# Fitting a helical minibinder to stage II sporulation protein AA

A surface that mixes hydrocarbon with charge poses a sorting problem: a binder must cover the nonpolar groups without stranding the polar ones away from water. The site studied here, on stage II sporulation protein AA (anti-sigma F factor antagonist) from Orenia, was such a surface, formed from helices and neighbouring loops.

Target sequence: MNIEIEKREDIAIINMHGELDMSTVDDLVAKTKELTTSYSNIIFNFAGIEFVDSTGIGNIIKIFKDNNSDNYLITNLSSDVEEIFYILNLKELLGEKRFTKSLEEALNLLQDKQEDN

The starting binder, 73 residues long, met the site with two helices.

Starting sequence: HPSEEEKEELLREMRMIEEILQLLFKLLLKFLEEFDKGDEEGDEERKEVFFIILKYFQILSRQYLRIRKELEQ

Structure prediction before any mutation:
């Protein structure tokens, strides 16, 4: 899995490519931990993710629980990944408001929240 | 093109797989918590069980998705 960080003002976008599994998730966790020291607005972009195993999902849950921020969003789930998330009830667990269909929607949501603050 | 009876059997299989995936996921989350706490003694047998559960989760999730695509045609 390749991870590319895109920074747009005070929003960090984590672009993930490949499969999210036990062999790749540690890099995601480390990069996320580094970003949370400087960014409260983070988008997890799944556009390049074709498969997620249970360890990848478990560590995503841990990231959200450890950083109780409303501004961590998930976008661009494939239909296959979204189905696995549905089976595991992840949208209810993490909050359906965190999930958007596109990166543009996620960006607009975070930019609107900043203007209100 | 499956018959109505065949569709019902596939749906029953998907529900069974869904329940197994949910159970396997709960077990995997518990193992992840124990690894984070640094419980390293006796860990090789626990790592083997952990990898077996991971393997079946991958197999069953791919099977679930394959059946769903068959039902969608």
């Amino acid at each position: 899995m390749n991870i590319e960080i895109e920074k747009r003002e005070d929003i960090a976008i984590i672009n993930m490519h490949g499969e999210l599994d036990m062999s790749t998730v540690d890099d995601l966790v480390a990069k996320t931990k580094e970003l949370t020291t400087s960014y409260s607005n983070i988008i997890f972009n799944f556009a390049g993710i074709e498969f997620v195993d249970s360890t990848g999902i478990g560590n995503i849950i841990k990231i959200f629980k450890d950083n109780n921020s409303d501004n961590y969003l998930i976008t661009n789930l494939s239909s296959d990944v979204e189905e696995i998330f549905y089976i595991l009830n992840l949208k209810e667990l993490l909050g359906e408001k965190r999930f958007t269909k596109s990166l543009e929607e996620a960006l607009n949501l975070l930019q609107d929240k900043q203007e209100d603050n | 093109h499956p018959s109505e009876e065949e569709k019902e059997e596939l749906l029953r299989e998907m529900r069974m797989i869904e329940e197994i995936l949910q159970l396997l996921f709960k077990l995997l989350l518990k193992f992840l918590e124990e690894f984070d706490k640094g419980d390293e003694e006796g860990d090789e047998e626990r790592k083997e069980v952990f990898f077996i559960i991971l393997k079946y989760f991958q197999i069953l999730s791919r099977q679930y998705l394959r059946i769903r695509k068959e039902l969608e045609q």

All structures and binding effects described here were predicted by computation, not measured in a laboratory. Each variant was made from, and compared with, the best design so far, called the baseline. Replacements always refer to the binder.

## 1. Position 32

The first replacement was L to M at position 32, where the helix 1 leucine lay against target T55 and G58. It was predicted to improve binding and was carried forward. M32 kept target G58 and exchanged T55 for N59, while binder Q22 settled against target I87. The longer, unbranched chain probably followed this shallow surface more easily.

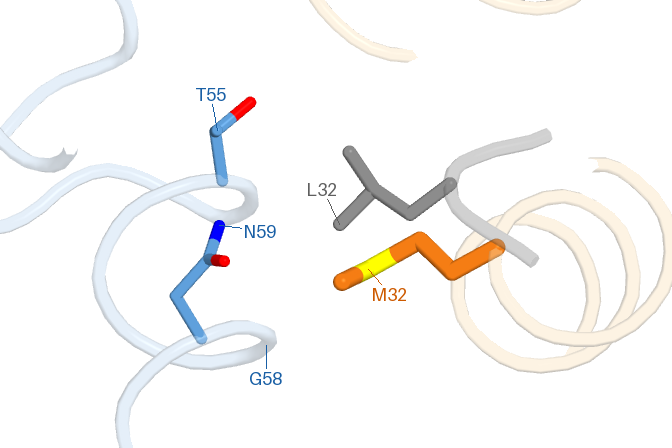
L to M at position 32 beside target T55, G58 and N59, with the old side chain gray, the new one orange and target residues blue. Each close-up shows one of several predicted models, with close polar atoms joined by dashes; the discussion ignores those that don't recur across predictions.

## 2. Positions 18, 22, 36 and 59

This variant combined E to A at position 18, Q to R at 22, D to E at 36 and I to E at 59. E18 and Q22 touched target I87, Q22 also hydrogen-bonding to its backbone. D36 paired with target K62, and binder I59 had no steady partner.

The variant was expected to bind more avidly and became the baseline. The existing contacts survived, E36 also rested against target K62, and binder F57 and Q58 reached target D53, the glutamine through a hydrogen bond. No single replacement could be credited.

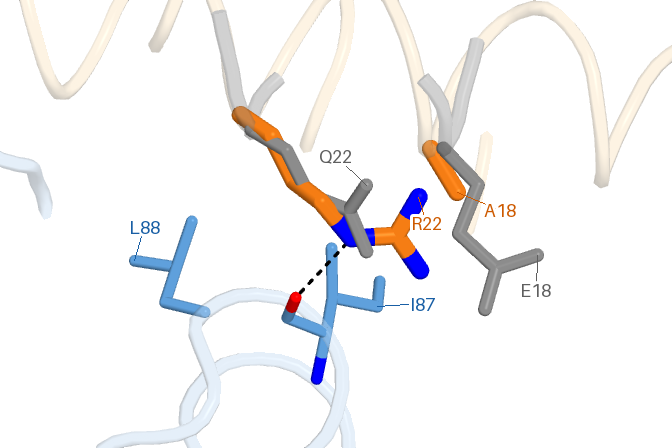
Q to R at position 22 and E to A at 18, with target I87 and L88.

## 3. Positions 22, 36, 57 and 68

The replacements were R to L at position 22, E to R at 36, F to W at 57 and R to F at 68. R22 bonded to the backbone of target I87, E36 paired with target K62, F57 covered target D53, S54 and L88, and R68 bridged target D80 and E83.

The model suggested far lower affinity and could not place the binder reliably. Lost polar partners, an arginine facing lysine and a bulkier ring were all possible causes.

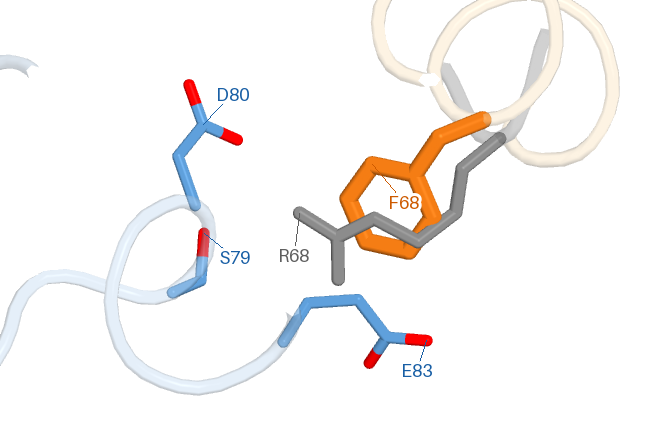
R to F at position 68, overlaid on the baseline pose, with target S79, D80 and E83.

## 4. Positions 25 and 29

Next came F to Y at position 25 and L to W at 29. F25 lay among target S54, I57, I61 and L88, while L29 only grazed target G58. In the prediction, this variant engaged the target less strongly than the baseline did. W29 reached target G58 and I61, but Y25 lost I61 and binder L28 left target S54. The enlarged pair may have disturbed the seating of helix 1.

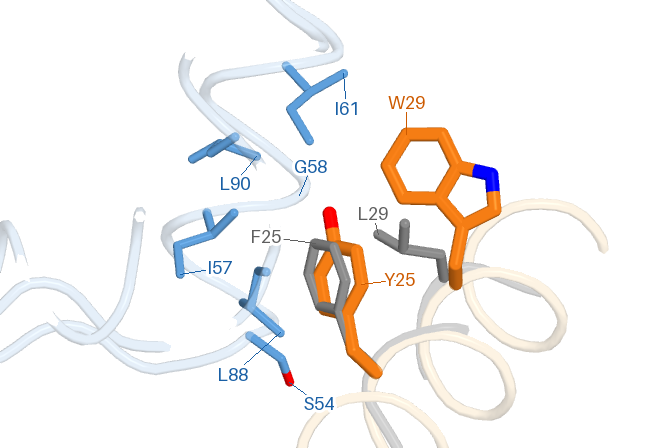
F to Y at position 25 and L to W at 29, with target S54, I57, G58, I61 and L88.

## 5. Positions 57 and 65

This variant carried F to Y at position 57 and L to S at 65. F57 touched target D53, S54 and L88, and L65 touched target D80, E83 and I84. Together they were predicted to make binding much worse. Y57 lost target L88, S65 merely brushed target D80, and binder R68 lost its salt bridge to target E83. Poorer coverage of nonpolar surface was a likely cause.

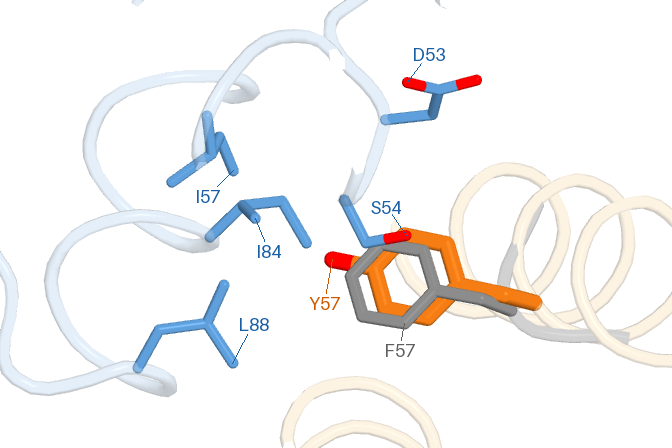
F to Y at position 57, with target D53, S54, I84 and L88.

## 6. Position 42

The replacement was G to V at position 42, a loop residue with no steady target contact. The binder was expected to bind much as before, and glycine stayed. Valine made no lasting contact either, and the loop apparently tolerated it.

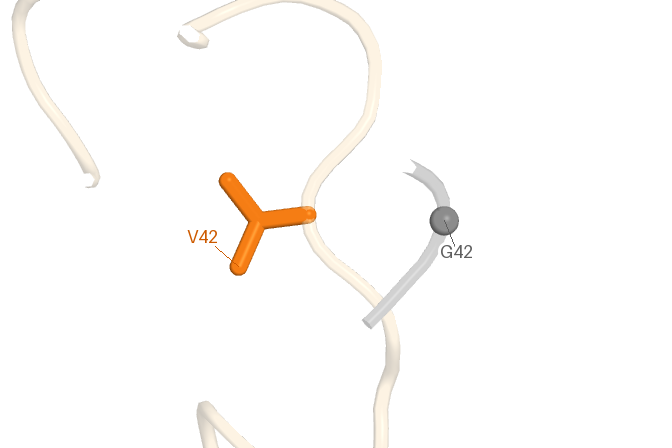
G to V at position 42, with the old binder overlaid on the new pose and no target residue near enough to draw.

## 7. Position 69

K to R at position 69 altered the helix 2 residue paired with target D80. The model left affinity about where it was, so lysine was retained. Arginine formed the same salt bridge, suggesting that either positive group served.

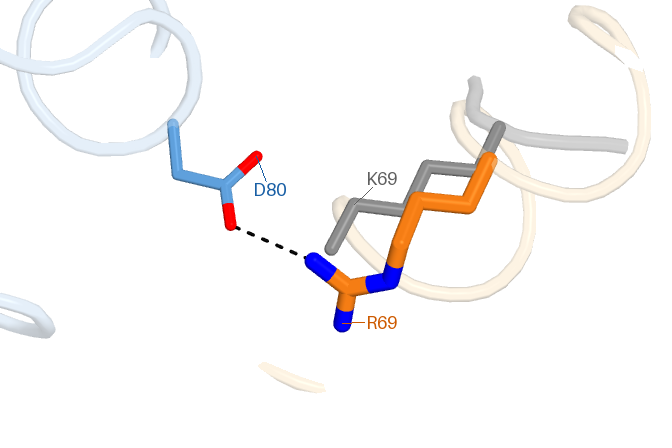
K to R at position 69, with target D80.

## 8. Position 61

S to F at position 61 enlarged a residue lying against target F51. The variant was computed to engage the target far less strongly than the baseline. The ring touched target F51 and I84, but binder L65 lost I84 and binder R62 lost its salt bridge to target E19. The added bulk probably crowded out its neighbours.

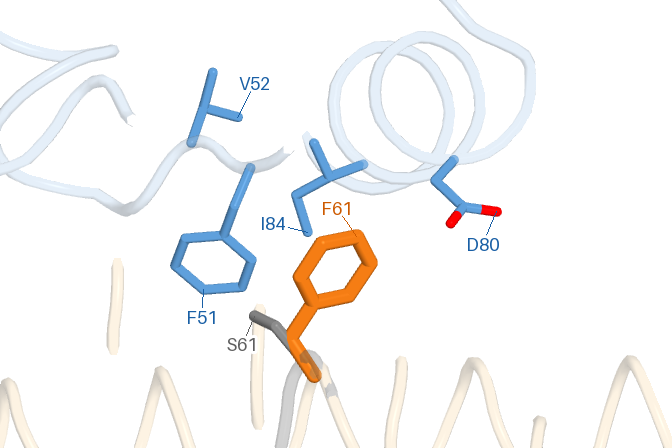
S to F at position 61, with target F51, V52, D80 and I84.

## 9. Positions 25, 51, 62 and 68

This variant combined F to E at position 25, F to K at 51, R to L at 62 and R to N at 68. Binder F25 occupied the patch around target I57 and L88, and binder F51 touched target M22. R62 met target E19 and F51, and R68 met target D80 and E83.

Predicted binding was much worse, and no dependable pose emerged. The set put charges against nonpolar surface and removed charges facing acids, and either could have been costly.

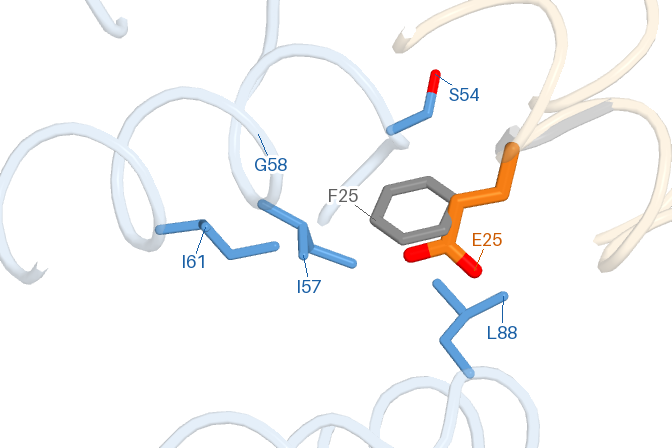
F to E at position 25, overlaid on the baseline pose, with target S54, I57, I61 and L88.

## 10. Position 65

L to R at position 65 changed the residue nestled among target D80, E83 and I84. With it, the binder was expected to bind far less avidly, and its placement became uncertain. Despite the nearby acids, this position probably needed compact hydrocarbon against target I84.

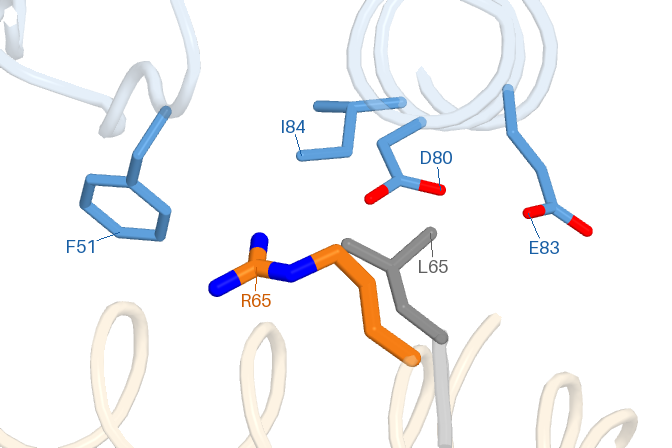
L to R at position 65, with target F51, D80, E83 and I84.

## 11. Position 21

The replacement was L to K at position 21, where leucine rested on target I87. The model suggested far lower affinity and found no convincing arrangement of the complex. Lysine would presumably have had to shed water from its charge to cover the isoleucine.

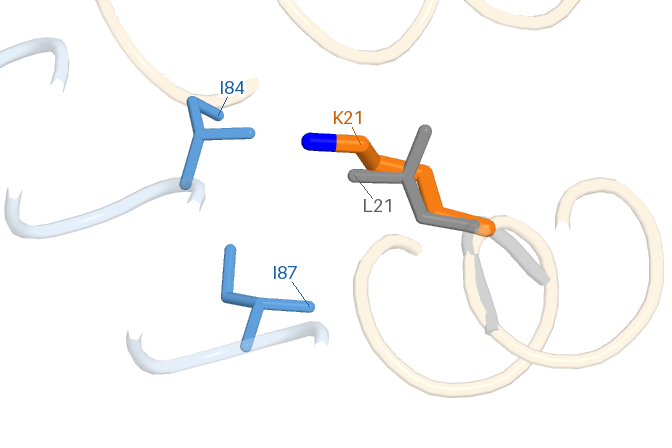
L to K at position 21, overlaid on the baseline pose, with target I84 and I87.

## 12. Positions 28 and 57

This variant paired L to W at position 28 with F to P at 57. L28 touched target S54, and F57 spanned target D53, S54 and L88. Modelled engagement was far weaker than the baseline's. W28 moved to target T55, G58 and N59, while P57 lost target L88 and scarcely reached its other partners. Proline, lacking a backbone NH, may also have distorted helix 2.

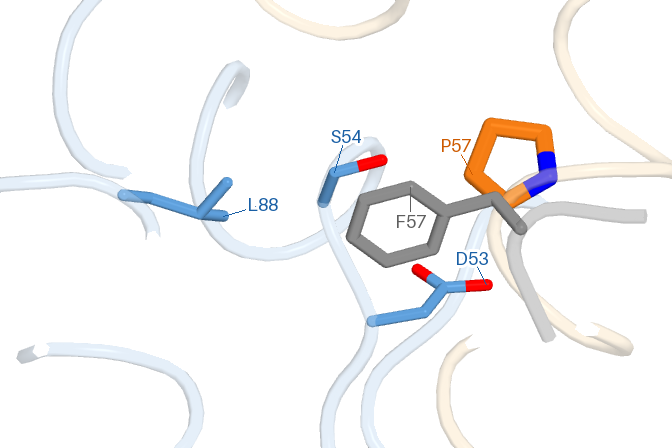
F to P at position 57, with target D53, S54 and L88.

## 13. Position 58

Q to L at position 58 replaced the amide hydrogen-bonded to target D53. It was predicted to make binding much worse. Leucine touched target F51 and D53 but could not donate a hydrogen bond, and binder A18, L54 and F57 lost contacts. The amide had probably both satisfied the acid and helped position the helix.

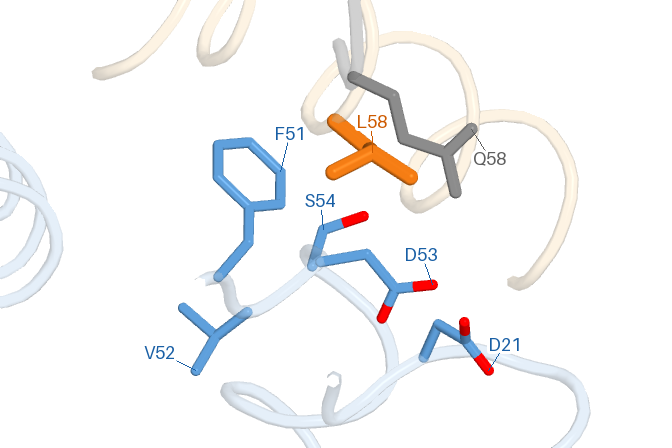
Q to L at position 58, with target D21, F51 and D53.

## 14. Position 25

F to Y at position 25 was now tried alone, at the ring touching target S54, I57, I61 and L88. The binder was expected to bind far less avidly. Tyrosine again lost target I61, and its hydroxyl probably suited the nonpolar patch poorly. The milder decline in variant 4 suggested that W29 had partly compensated.

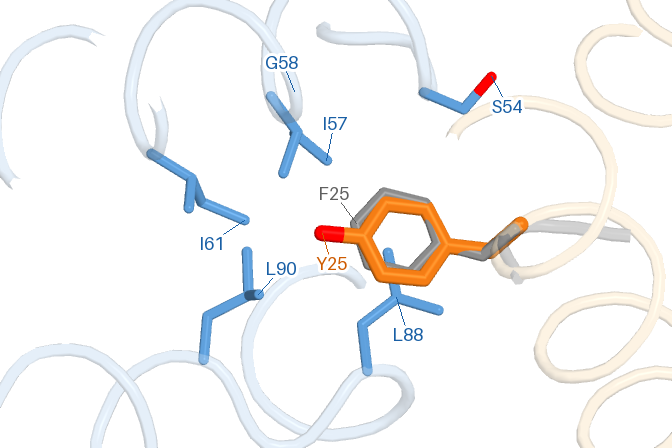
F to Y at position 25, with target S54, I57, I61 and L88.

## 15. Positions 36, 57, 58 and 65

The replacements were E to A at position 36, F to N at 57, Q to T at 58 and L to N at 65. Their original partners included target K62, L88, D53 and I84, respectively. The model suggested lower affinity.

All those contacts disappeared, although N57 hydrogen-bonded to target S54, T58 touched target F51, and N65 bonded to the backbone of target D80. The new bonds may explain why the decline was smaller than with L58 or R65 alone.

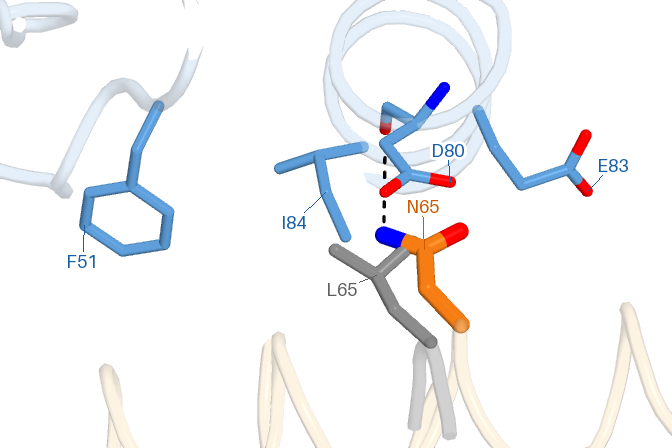
L to N at position 65, with target F51, D80, E83 and I84.

## 16. Positions 62 and 68

This variant combined R to K at position 62 with R to E at 68. R62 paired with target E19 and leaned on target F51, while R68 bridged target D80 and E83. It was computed to engage the target far less strongly. K62 of the binder lost its salt bridge, and E68 sat close to target E83. Repulsion probably compounded the lost ion pairs.

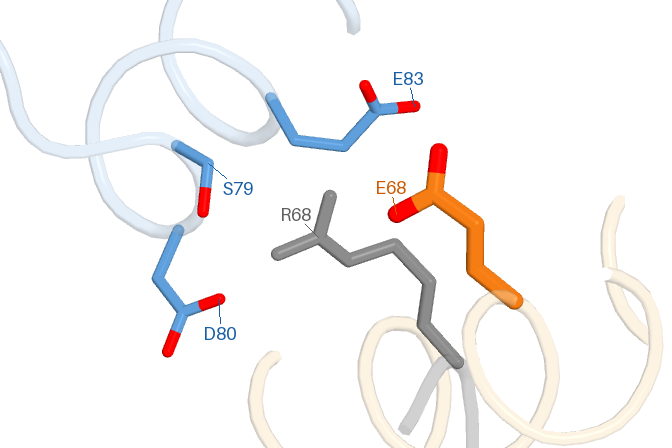
R to E at position 68, with target S79, D80 and E83.

## 17. Positions 29 and 61

Next came L to M at position 29 and S to A at 61. L29 skimmed target G58, and S61 touched target F51. The pair was predicted to improve binding and became the baseline. M29 lay against target S54 and G58, while A61 kept target F51. Methionine's reach and alanine's small, helix-favoring methyl group may each have helped, but neither was tested alone.

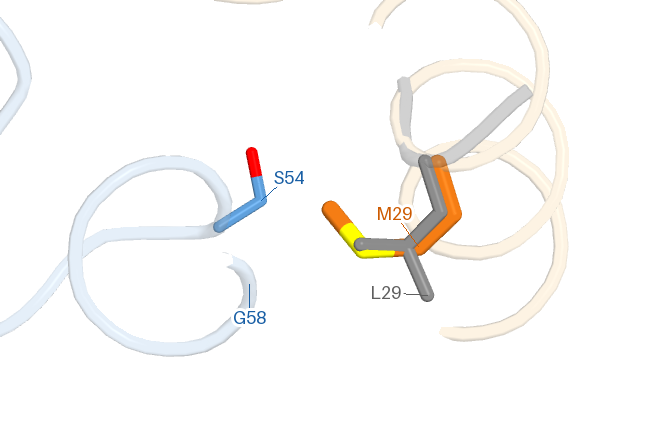
L to M at position 29, with target S54 and G58.

## 18. Positions 24 and 54

This variant carried L to I at position 24, which had no steady target contact, and L to K at 54, which touched target M22 and D53. It was expected to bind less avidly. I24 still had no partner. K54 gained a salt bridge to target D53 and a hydrogen bond to target T55, but left target M22, and binder L28 and M29 lost target S54. The polar gains apparently did not repay the lost packing.

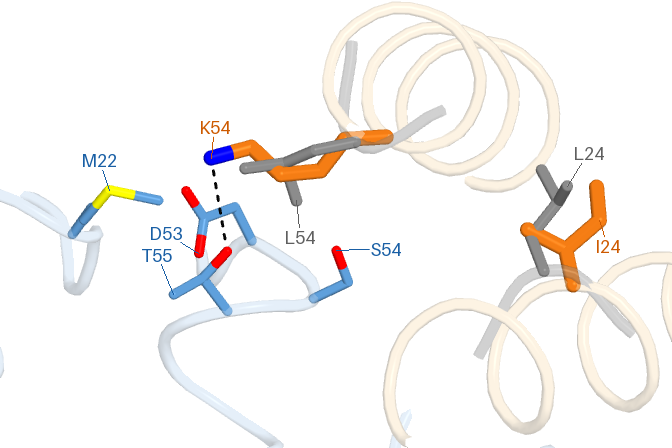
L to K at position 54 and L to I at 24, with target M22, D53, S54 and T55.

## 19. Positions 51, 61, 62 and 64

The replacements were F to S at position 51, A to L at 61, R to L at 62 and Y to F at 64. Binder F51 touched target M22, A61 and R62 touched target F51, R62 paired with target E19, and Y64 hydrogen-bonded to target E83.

The model suggested far lower affinity. S51 lost contact, the salt bridge and hydrogen bond vanished, and L61 reached target I84, as F61 had. Crowding and lost partners could both have contributed.

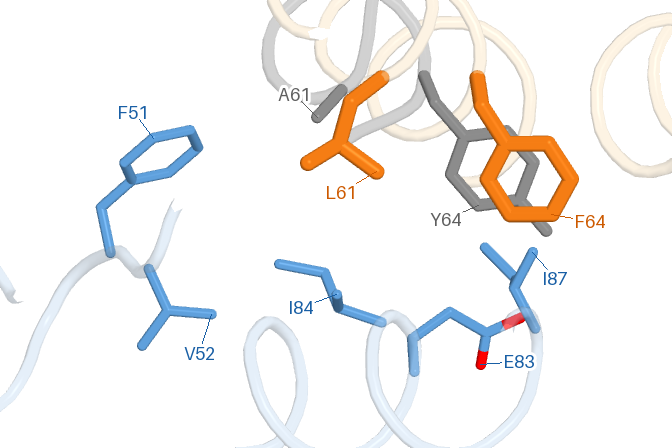
Y to F at position 64 and A to L at 61, with target F51, E83, I84 and I87.

## The resulting design

Variant 17 was the best overall, with a confidently modelled interface and predicted binding far better than the start's. It carried A18, R22, M29, M32, E36, E59 and A61.

Final sequence: HPSEEEKEELLREMRMIAEILRLLFKLLMKFMEEFEKGDEEGDEERKEVFFIILKYFQELARQYLRIRKELEQ

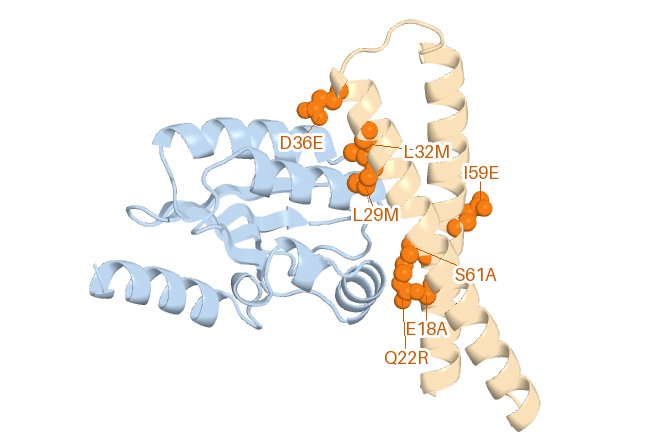
The final complex, with the target pale blue, the binder pale orange and side chains differing from the start as orange spheres.

## What the target asked of a binder

The predictions favored a nonpolar core: binder L21 on target I87, F25 on target I57 and L88, and L65 on target I84, each supported by a single replacement. Combined replacements pointed to keeping binder F57 on target L88, and binder F51 and L54 on target M22. The best design also placed flexible methionines at 29 and 32 over target G58, and a small residue at 61 against target F51.

Around this core, the predictions favored matched polar partners, most clearly binder Q58 for target D53, with either K or R at 69 for target D80. Less directly, they supported binder R62 for target E19, Y64 and R68 for target E83, E36 for target K62, and R22 for the backbone of target I87. They disfavored charge at 21 or 65, a hydroxyl on the ring at 25, bulk at 61, and new contacts gained at the expense of established ones.